The target is a protein tyrosine phosphatase family protein from Breoghania sp.

Target sequence: MIKDIFNLRMVSSQYWTAGQPSEEQLADVAKEGFDLVLNIAPQDPRYSLEDEERTVKSLGMEYQLIPIDFKAPTLEDYDRVEAALLMAKDKRVFIHCAANYRVTTIFGCFAVNHLGWSQAEWDDFIADVWNISEFPIWVDYKAQLKHHVKELAK

Starting minibinder sequence: QRLSPQEILRSLSPRQREALRAFIAAKFGDDPSDFFEEFGGDASDYFALQYLRRHGLLDEFLEAIR

Co-folded model of the target and the binder:
Amino acid sequence: MIKDIFNLRMVSSQYWTAGQPSEEQLADVAKEGFDLVLNIAPQDPRYSLEDEERTVKSLGMEYQLIPIDFKAPTLEDYDRVEAALLMAKDKRVFIHCAANYRVTTIFGCFAVNHLGWSQAEWDDFIADVWNISEFPIWVDYKAQLKHHVKELAK
Amino acid sequence: QRLSPQEILRSLSPRQREALRAFIAAKFGDDPSDFFEEFGGDASDYFALQYLRRHGLLDEFLEAIR
Repeated sequence: MIKDIFNLRMVSSQYWTAGQPSEEQLADVAKEGFDLVLNIAPQDPRYSLEDEERTVKSLGMEYQLIPIDFKAPTLEDYDRVEAALLMAKDKRVFIHCAANYRVTTIFGCFAVNHLGWSQAEWDDFIADVWNISEFPIWVDYKAQLKHHVKELAK
Repeated sequence: QRLSPQEILRSLSPRQREALRAFIAAKFGDDPSDFFEEFGGDASDYFALQYLRRHGLLDEFLEAIR
């Protein structure tokens, strides 16, 4: 069931964010009319599908993997995800990681930078999925992203 | 009819979540707790439930905690 995708957030008709879907759930994503599955989690047998790229492509969708280390996210990681989302601006994108932790932080930053979100909307989006304050690396990374976006806007 | 792992997760008490981790350790040996603790909280428990489902053990776990 589409509603059972782990930590699914239907941000808009264009963007859904989530944790790791099953193969059956990816078929449901395809039936919804998504064009691109963007996976930002490293491959990990604890949660990764055997061959997600093959599954997604067999369903008629595009697939992109931009692995971001949960313990060491970088501004370059954000820039790669931002570039992918900008290249897909006319597509419906299903973006996921393992638990929607990486995605809410990185996509939220993209939404502030490109989709007119306020800082409060970004904060609420993260808080709806996880307690980021329990992860000091991600608190610091979110602050770096906020500064990074302000520098880019100049 | 069947509850998803996400629905099951919402229904588990703290004691049942501790039982989930013990159940994983008993079935799969020494290191599953380290496997699941990277994300903490709800994500670790969700992946544990998904792991049990993949291995056909979810119903056995649910029965054990009734």

All structures and binding outcomes here are computed predictions, not experimental measurements.

The first candidate puts arginine in place of the binder's Gly40, in a loop, and leucine in place of Ala43 and phenylalanine in place of Tyr46, both in helix 4. The starting baseline has no reliable placement on the target, so their contacts are unknown. Carrying these substitutions, the binder is predicted to attach less firmly. It remains unplaced, leaving the loss unexplained.

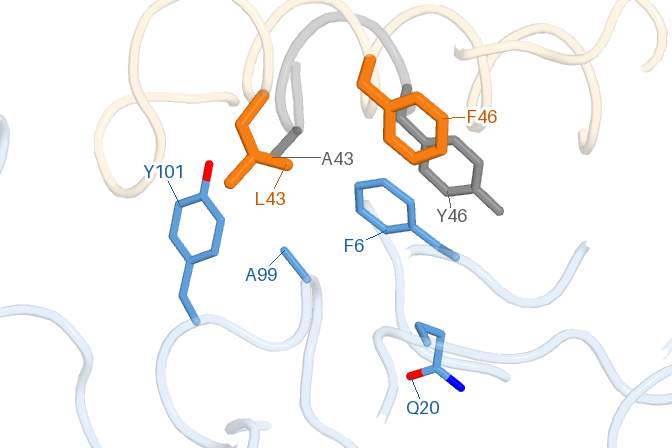
Leucine for Ala43 and phenylalanine for Tyr46 near target Phe6 and Tyr101, with old side chains gray, new ones orange and target residues blue. The close-ups each come from a single predicted structure, whose polar contacts are dashed; the discussion ignores those that don't recur across predictions.

Next come tyrosine in place of Phe35 in helix 3, and tyrosine in place of Phe47 and histidine in place of Arg54 in helix 4, again without known contacts. So altered, the binder is expected to bind about as before. No trustworthy pose emerges, and the baseline stands.

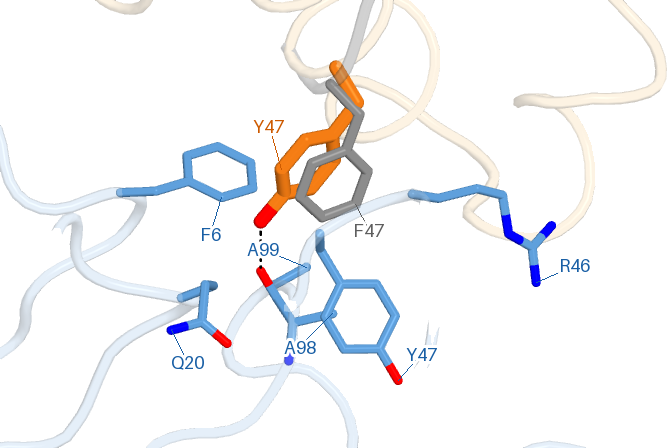
Tyrosine for binder Phe47, with target Arg46, Tyr47 and Ala98.

Another candidate has only leucine in place of the binder's Phe47, whose partners are undefined. Where this substitution is made, predicted affinity climbs. The binder now settles into a definite pose, with Leu47 grazing target Tyr47 and Ala98. A smaller side chain may let the helix seat against these loops. This becomes the baseline.

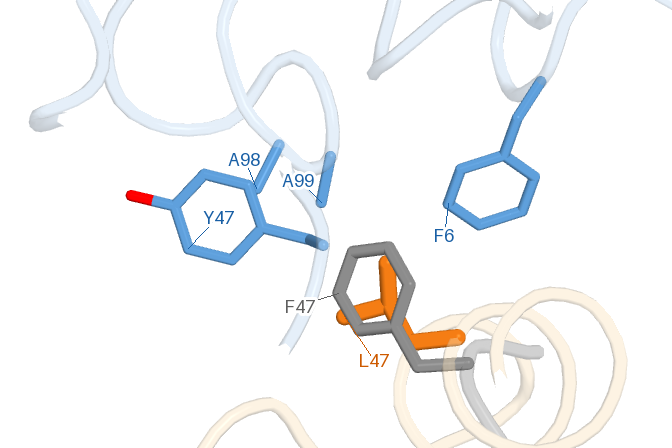
Leucine for binder Phe47, with target Tyr47 and Ala98.

In binder helix 1, valine goes in place of Gln6, which rests against target Asp4 and hydrogen-bonds to its backbone. If you make this substitution, modelled binding goes down. The pose becomes uncertain, perhaps because valine's side chain cannot supply that hydrogen bond.

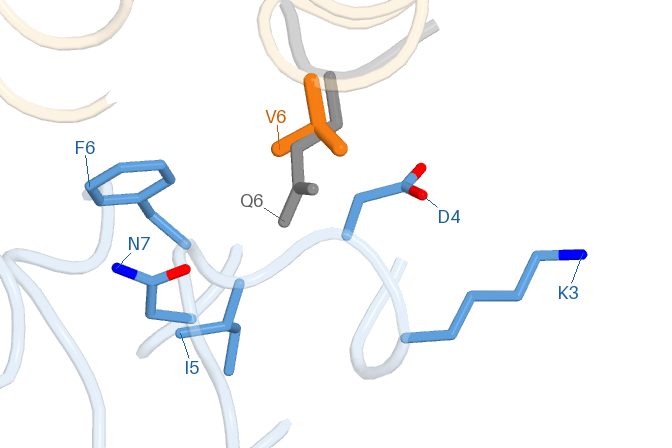
Valine for binder Gln6, with target Lys3, Asp4 and Ile5.

Next door, arginine goes in place of the binder's Glu7, whose negative charge lies near that of target Asp4. When this is applied, contact with the target should weaken, according to the prediction. The binder loses its defined placement. Relieving a repulsion would ordinarily help, and the contacts do not explain the result.

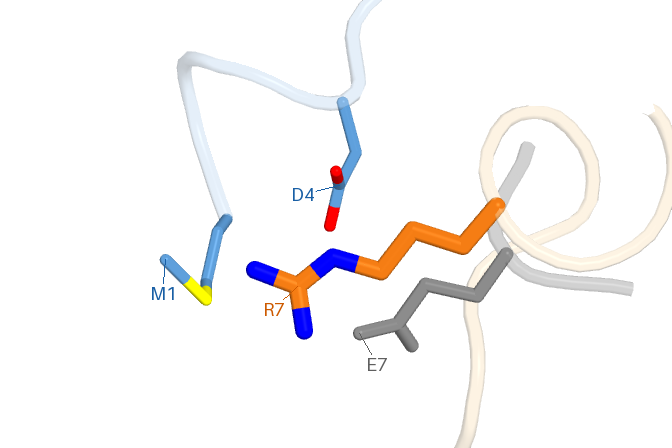
Arginine for binder Glu7, with target Met1 and Asp4.

Phenylalanine in place of the binder's Gln6 changes the hydrogen-bonding partner of target Asp4 again. Carrying it, the binder is predicted to attach far less firmly. No dependable pose remains. Like valine, the ring offers no hydrogen bond, and its bulk may add to the cost.

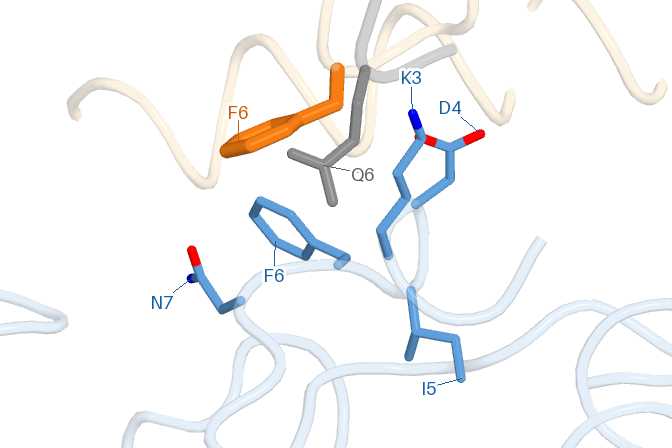
Phenylalanine for binder Gln6, with target Asp4, Ile5 and Phe6.

The following candidate combines arginine in place of Glu7, near target Asp4; serine in place of Glu38, which forms a salt bridge from helix 3 to target Lys71; and phenylalanine in place of Tyr46, which lies against target Phe6. The binder is now expected to bind much as before. Its Arg7 leans on Asp4, Ser38 gives up the bridge and just brushes target Phe135, and Phe46 still meets Phe6. Gains and losses may cancel, and the baseline is unchanged.

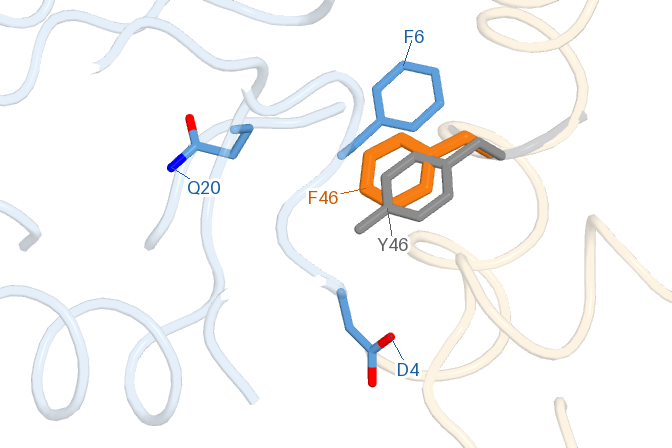
Phenylalanine for binder Tyr46, with target Asp4, Phe6 and Gln20.

Threonine then goes in place of the binder's Phe35, which covers target Arg46 and Tyr47. With it come phenylalanine in place of Tyr51, also against Arg46, and serine in place of Arg53, salt-bridged to target Glu24. Where these are made, computed affinity slips. The placement is no longer reliable. Losing a ring, a hydroxyl or a charge could each contribute.

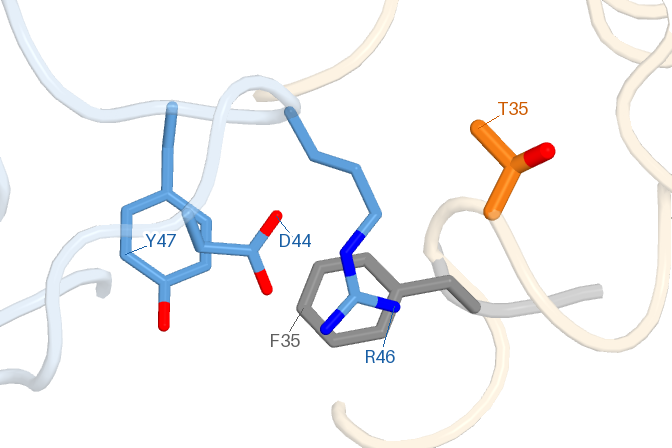
Threonine for binder Phe35, with target Asp44, Arg46 and Tyr47.

Arginine in place of Glu7, beside target Asp4, is now paired with tyrosine in place of Phe39. That helix 3 residue nestles against target Ala98, Ala99 and Tyr101, with a backbone hydrogen bond to Tyr101. If you make both substitutions, predicted binding goes down. The pose is unresolved, but Arg7 alone does the same, so the tyrosine cannot be singled out.

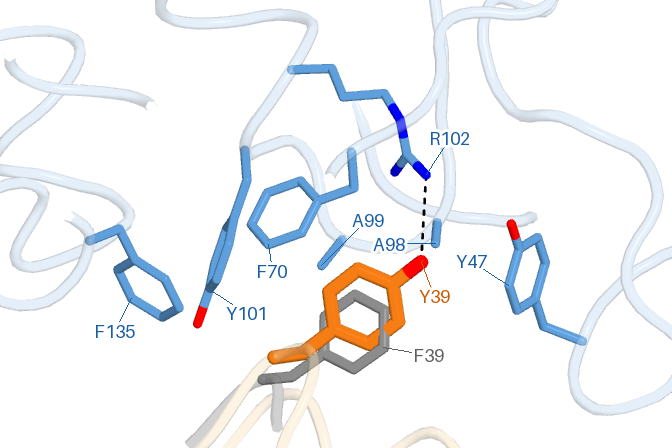
Tyrosine for binder Phe39, with target Ala98, Ala99, Tyr101 and Arg102.

Leucine in place of the binder's Phe39 puts an aliphatic group at the same patch of target alanines and Tyr101. When it is applied, modelled contact with the target weakens sharply. The binder has no settled position, suggesting that this patch needs a broad, flat side chain.

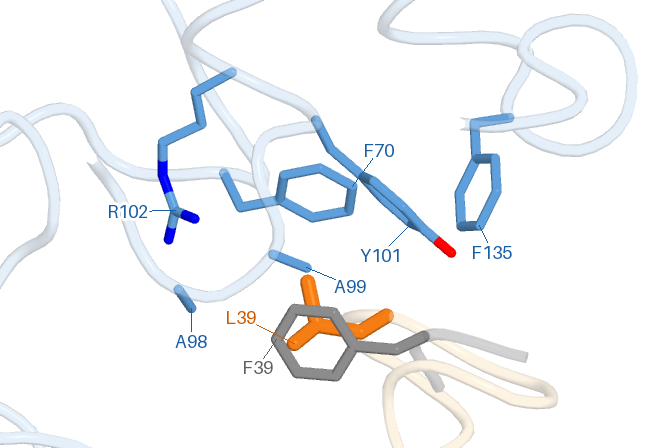
Leucine for binder Phe39, with target Ala98, Ala99 and Tyr101.

Tryptophan in place of the binder's Phe39 brings a larger ring to that patch. Carrying it, the binder is predicted to attach with roughly equal firmness. Trp39 keeps the old contacts and also reaches target Phe70. Aromatic character appears to matter more than extra area, and the baseline retains phenylalanine.

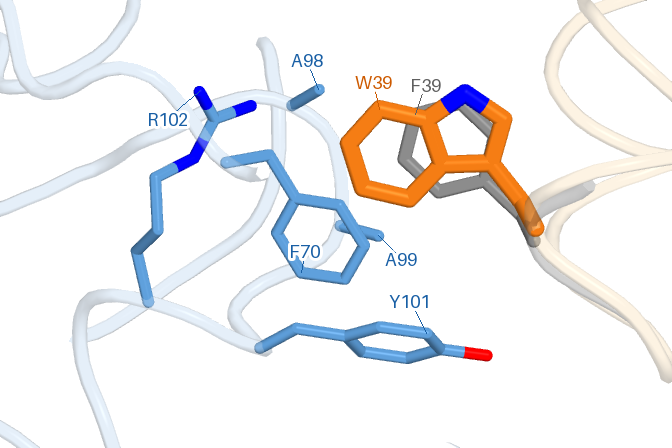
Tryptophan for binder Phe39, with target Phe70, Ala98, Ala99 and Tyr101.

The next candidate has threonine in place of Gln6, the partner of target Asp4; phenylalanine in place of Tyr46, against target Phe6; and phenylalanine in place of Gln50, a helix 4 residue with no lasting contact. The binder is now expected to bind far more readily. Its Thr6 keeps the hydrogen bond to the Asp4 backbone, Phe46 stays on Phe6, and Phe50 lies across target Gln20, Pro21, Ser22 and Leu49. Binder Glu7 also comes to rest on Asp4, Arg10 forms a salt bridge with it, and Asp42 meets Phe6. Burying fresh surface under Phe50 is a plausible source of the gain, though no substitution is isolated. All three enter the baseline.

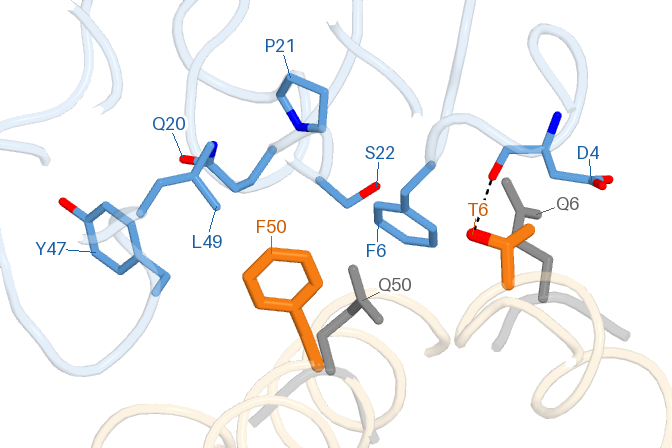
Threonine for binder Gln6 and phenylalanine for Gln50, with target Asp4, Gln20, Pro21, Ser22 and Leu49.

On this baseline, arginine goes in place of Glu7, now pressed against the like-charged target Asp4, and arginine in place of Glu63, which has no steady partner in its helix 5 position. Where both are made, predicted affinity climbs. Binder Arg7 forms a salt bridge with Asp4, while Arg63 stays clear of the target. Given its earlier showing, Arg7 may help only once helix 1 is well seated, but Arg63 could also contribute through overall charge. Both are carried forward.

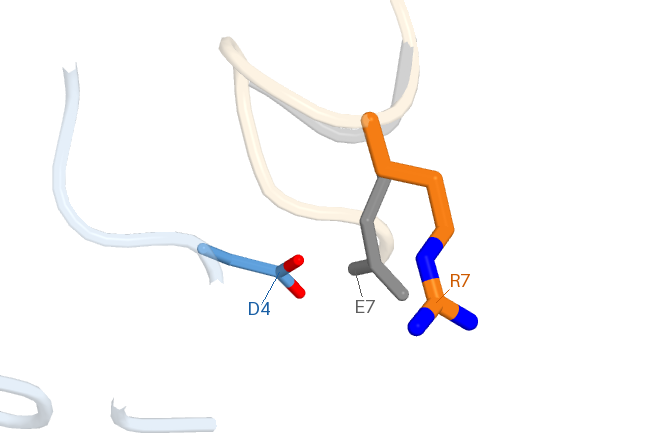
Arginine for binder Glu7, with target Asp4.

Helix 3 then receives leucine in place of Phe36, which rests on target Arg46; alanine in place of Glu37, which has no stable contact; and tyrosine in place of Phe39, against target Tyr101. If you make these substitutions, computed binding goes down steeply. Neither Leu36 nor Ala37 holds the target, although Tyr39 adds target Phe70 and a hydrogen bond to Arg102. Binder Glu38 loses its bridge to target Lys71, and Arg54 trades target Glu23 and Leu49 for backbone hydrogen bonds to Pro45 and Ser48. The new contacts apparently fail to offset the lost ones.

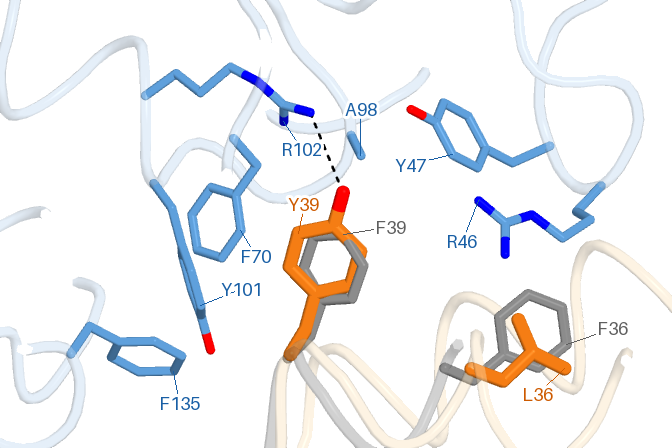
Tyrosine for binder Phe39 and leucine for Phe36, with target Arg46, Phe70, Tyr101 and Arg102.

Leucine in place of the binder's Phe36, the ring on target Arg46, is also tried alone. When it is applied, predicted contact with the target weakens greatly. Leu36 does not engage Arg46, and a new contact between binder Phe50 and target Tyr47 brings no rescue. An aromatic face can attract arginine's flat, charged end, an interaction leucine probably cannot replace.

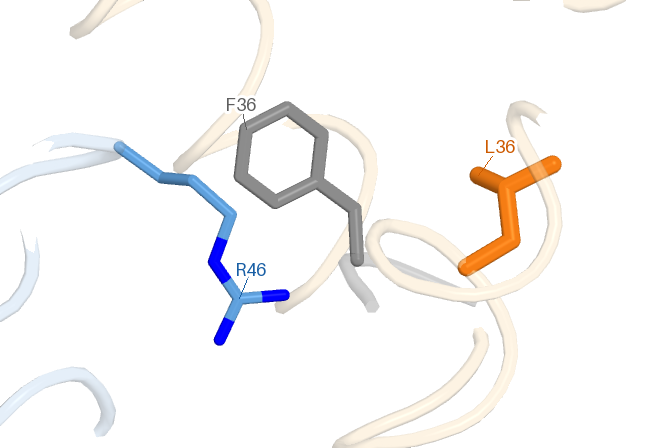
Leucine for binder Phe36, with target Arg46.

Another candidate has serine in place of Glu38, bridged to target Lys71; methionine in place of Ala48, a helix 4 residue without a regular partner; and glutamine in place of Arg54, which pairs with target Glu23 and lies on Leu49. Carrying these, the binder is expected to attach far less firmly. Its Ser38 only skims target Phe135, Met48 finds no partner, and Gln54 scarcely reaches Leu49. Binder Arg53 takes over target Glu24 from Arg2. The lost salt bridges are a likely cause, although Ser38 was tolerated in an earlier combination.

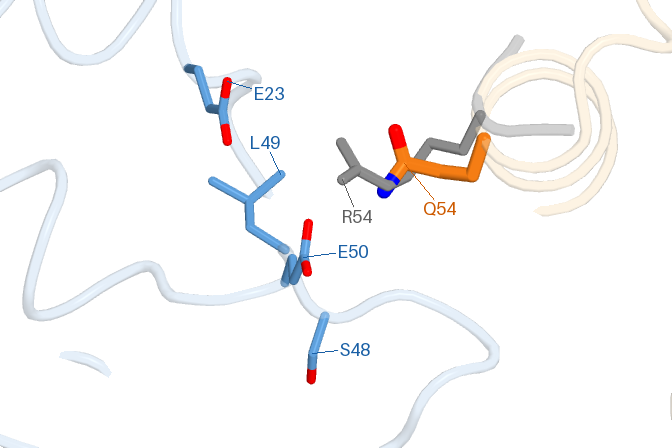
Glutamine for binder Arg54, with target Glu23, Ser48 and Leu49.

Alanine in place of Ser33, a helix 3 residue that does not hold the target, joins leucine in place of Phe36 and tyrosine in place of Phe39, the partners of target Arg46 and Tyr101 respectively. The binder is now predicted to bind far less readily. Its Ala33 and Leu36 make no lasting contact, while Tyr39 again reaches target Phe70 and Arg102. Binder Arg2 and Arg54 lose their salt bridges. Leu36 alone causes a large drop, so it could account for this one.

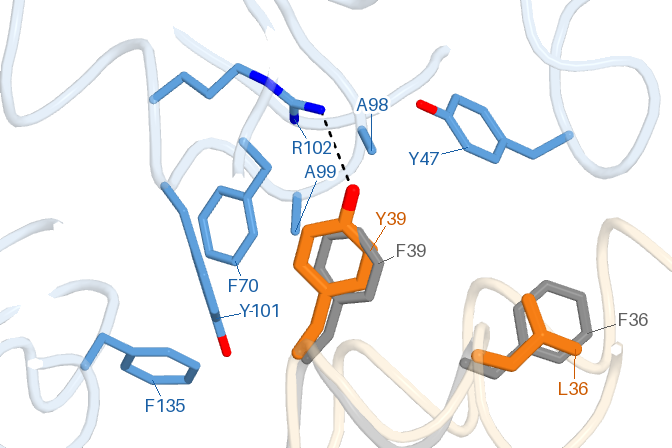
Tyrosine for binder Phe39 and leucine for Phe36, with target Phe70, Tyr101 and Arg102.

The best design is therefore the baseline carrying Thr6, Arg7, Phe46, Leu47, Phe50 and Arg63. It is predicted to bind far better than the start, with a confidently modelled interface.

Final sequence: QRLSPTRILRSLSPRQREALRAFIAAKFGDDPSDFFEEFGGDASDFLALFYLRRHGLLDEFLRAIR

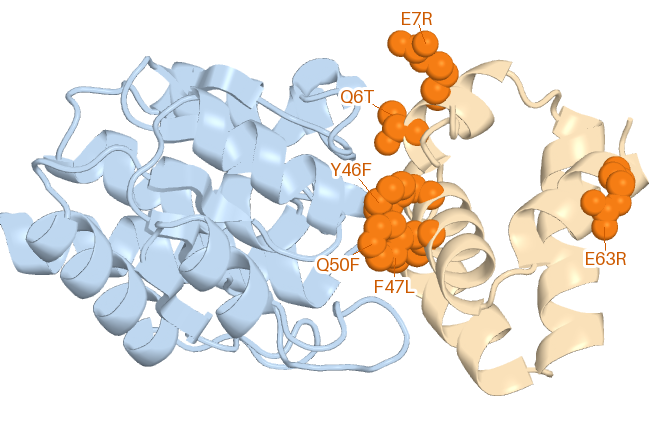
The final complex, with the target pale blue, the binder pale orange and side chains that differ from the start as orange spheres.

Against this target, the predictions favor aromatic side chains on binder helices 3 and 4. Binder Phe35, Phe36 and Tyr51 gather around target Arg46, phenylalanine or tryptophan at position 39 meets Tyr101, Phe46 meets Phe6, and Phe50 covers Gln20 to Ser22 and Leu49. Binder position 47 does better with leucine than phenylalanine, and position 6 appears to need a polar side chain that can hydrogen-bond to the backbone of target Asp4.

The favored design also matches the target's charges: binder Arg7 and Arg10 with Asp4, Arg2 with Glu24, Arg54 with Glu23, Asp31 with Arg46, and Glu38 with Lys71. These pairs are less well tested individually, and Arg7 belongs to an improvement only alongside other substitutions. The predictions argue against leucine at binder position 36 or 39, valine or phenylalanine at 6, and, more tentatively, removing the charges at 38 and 54 together.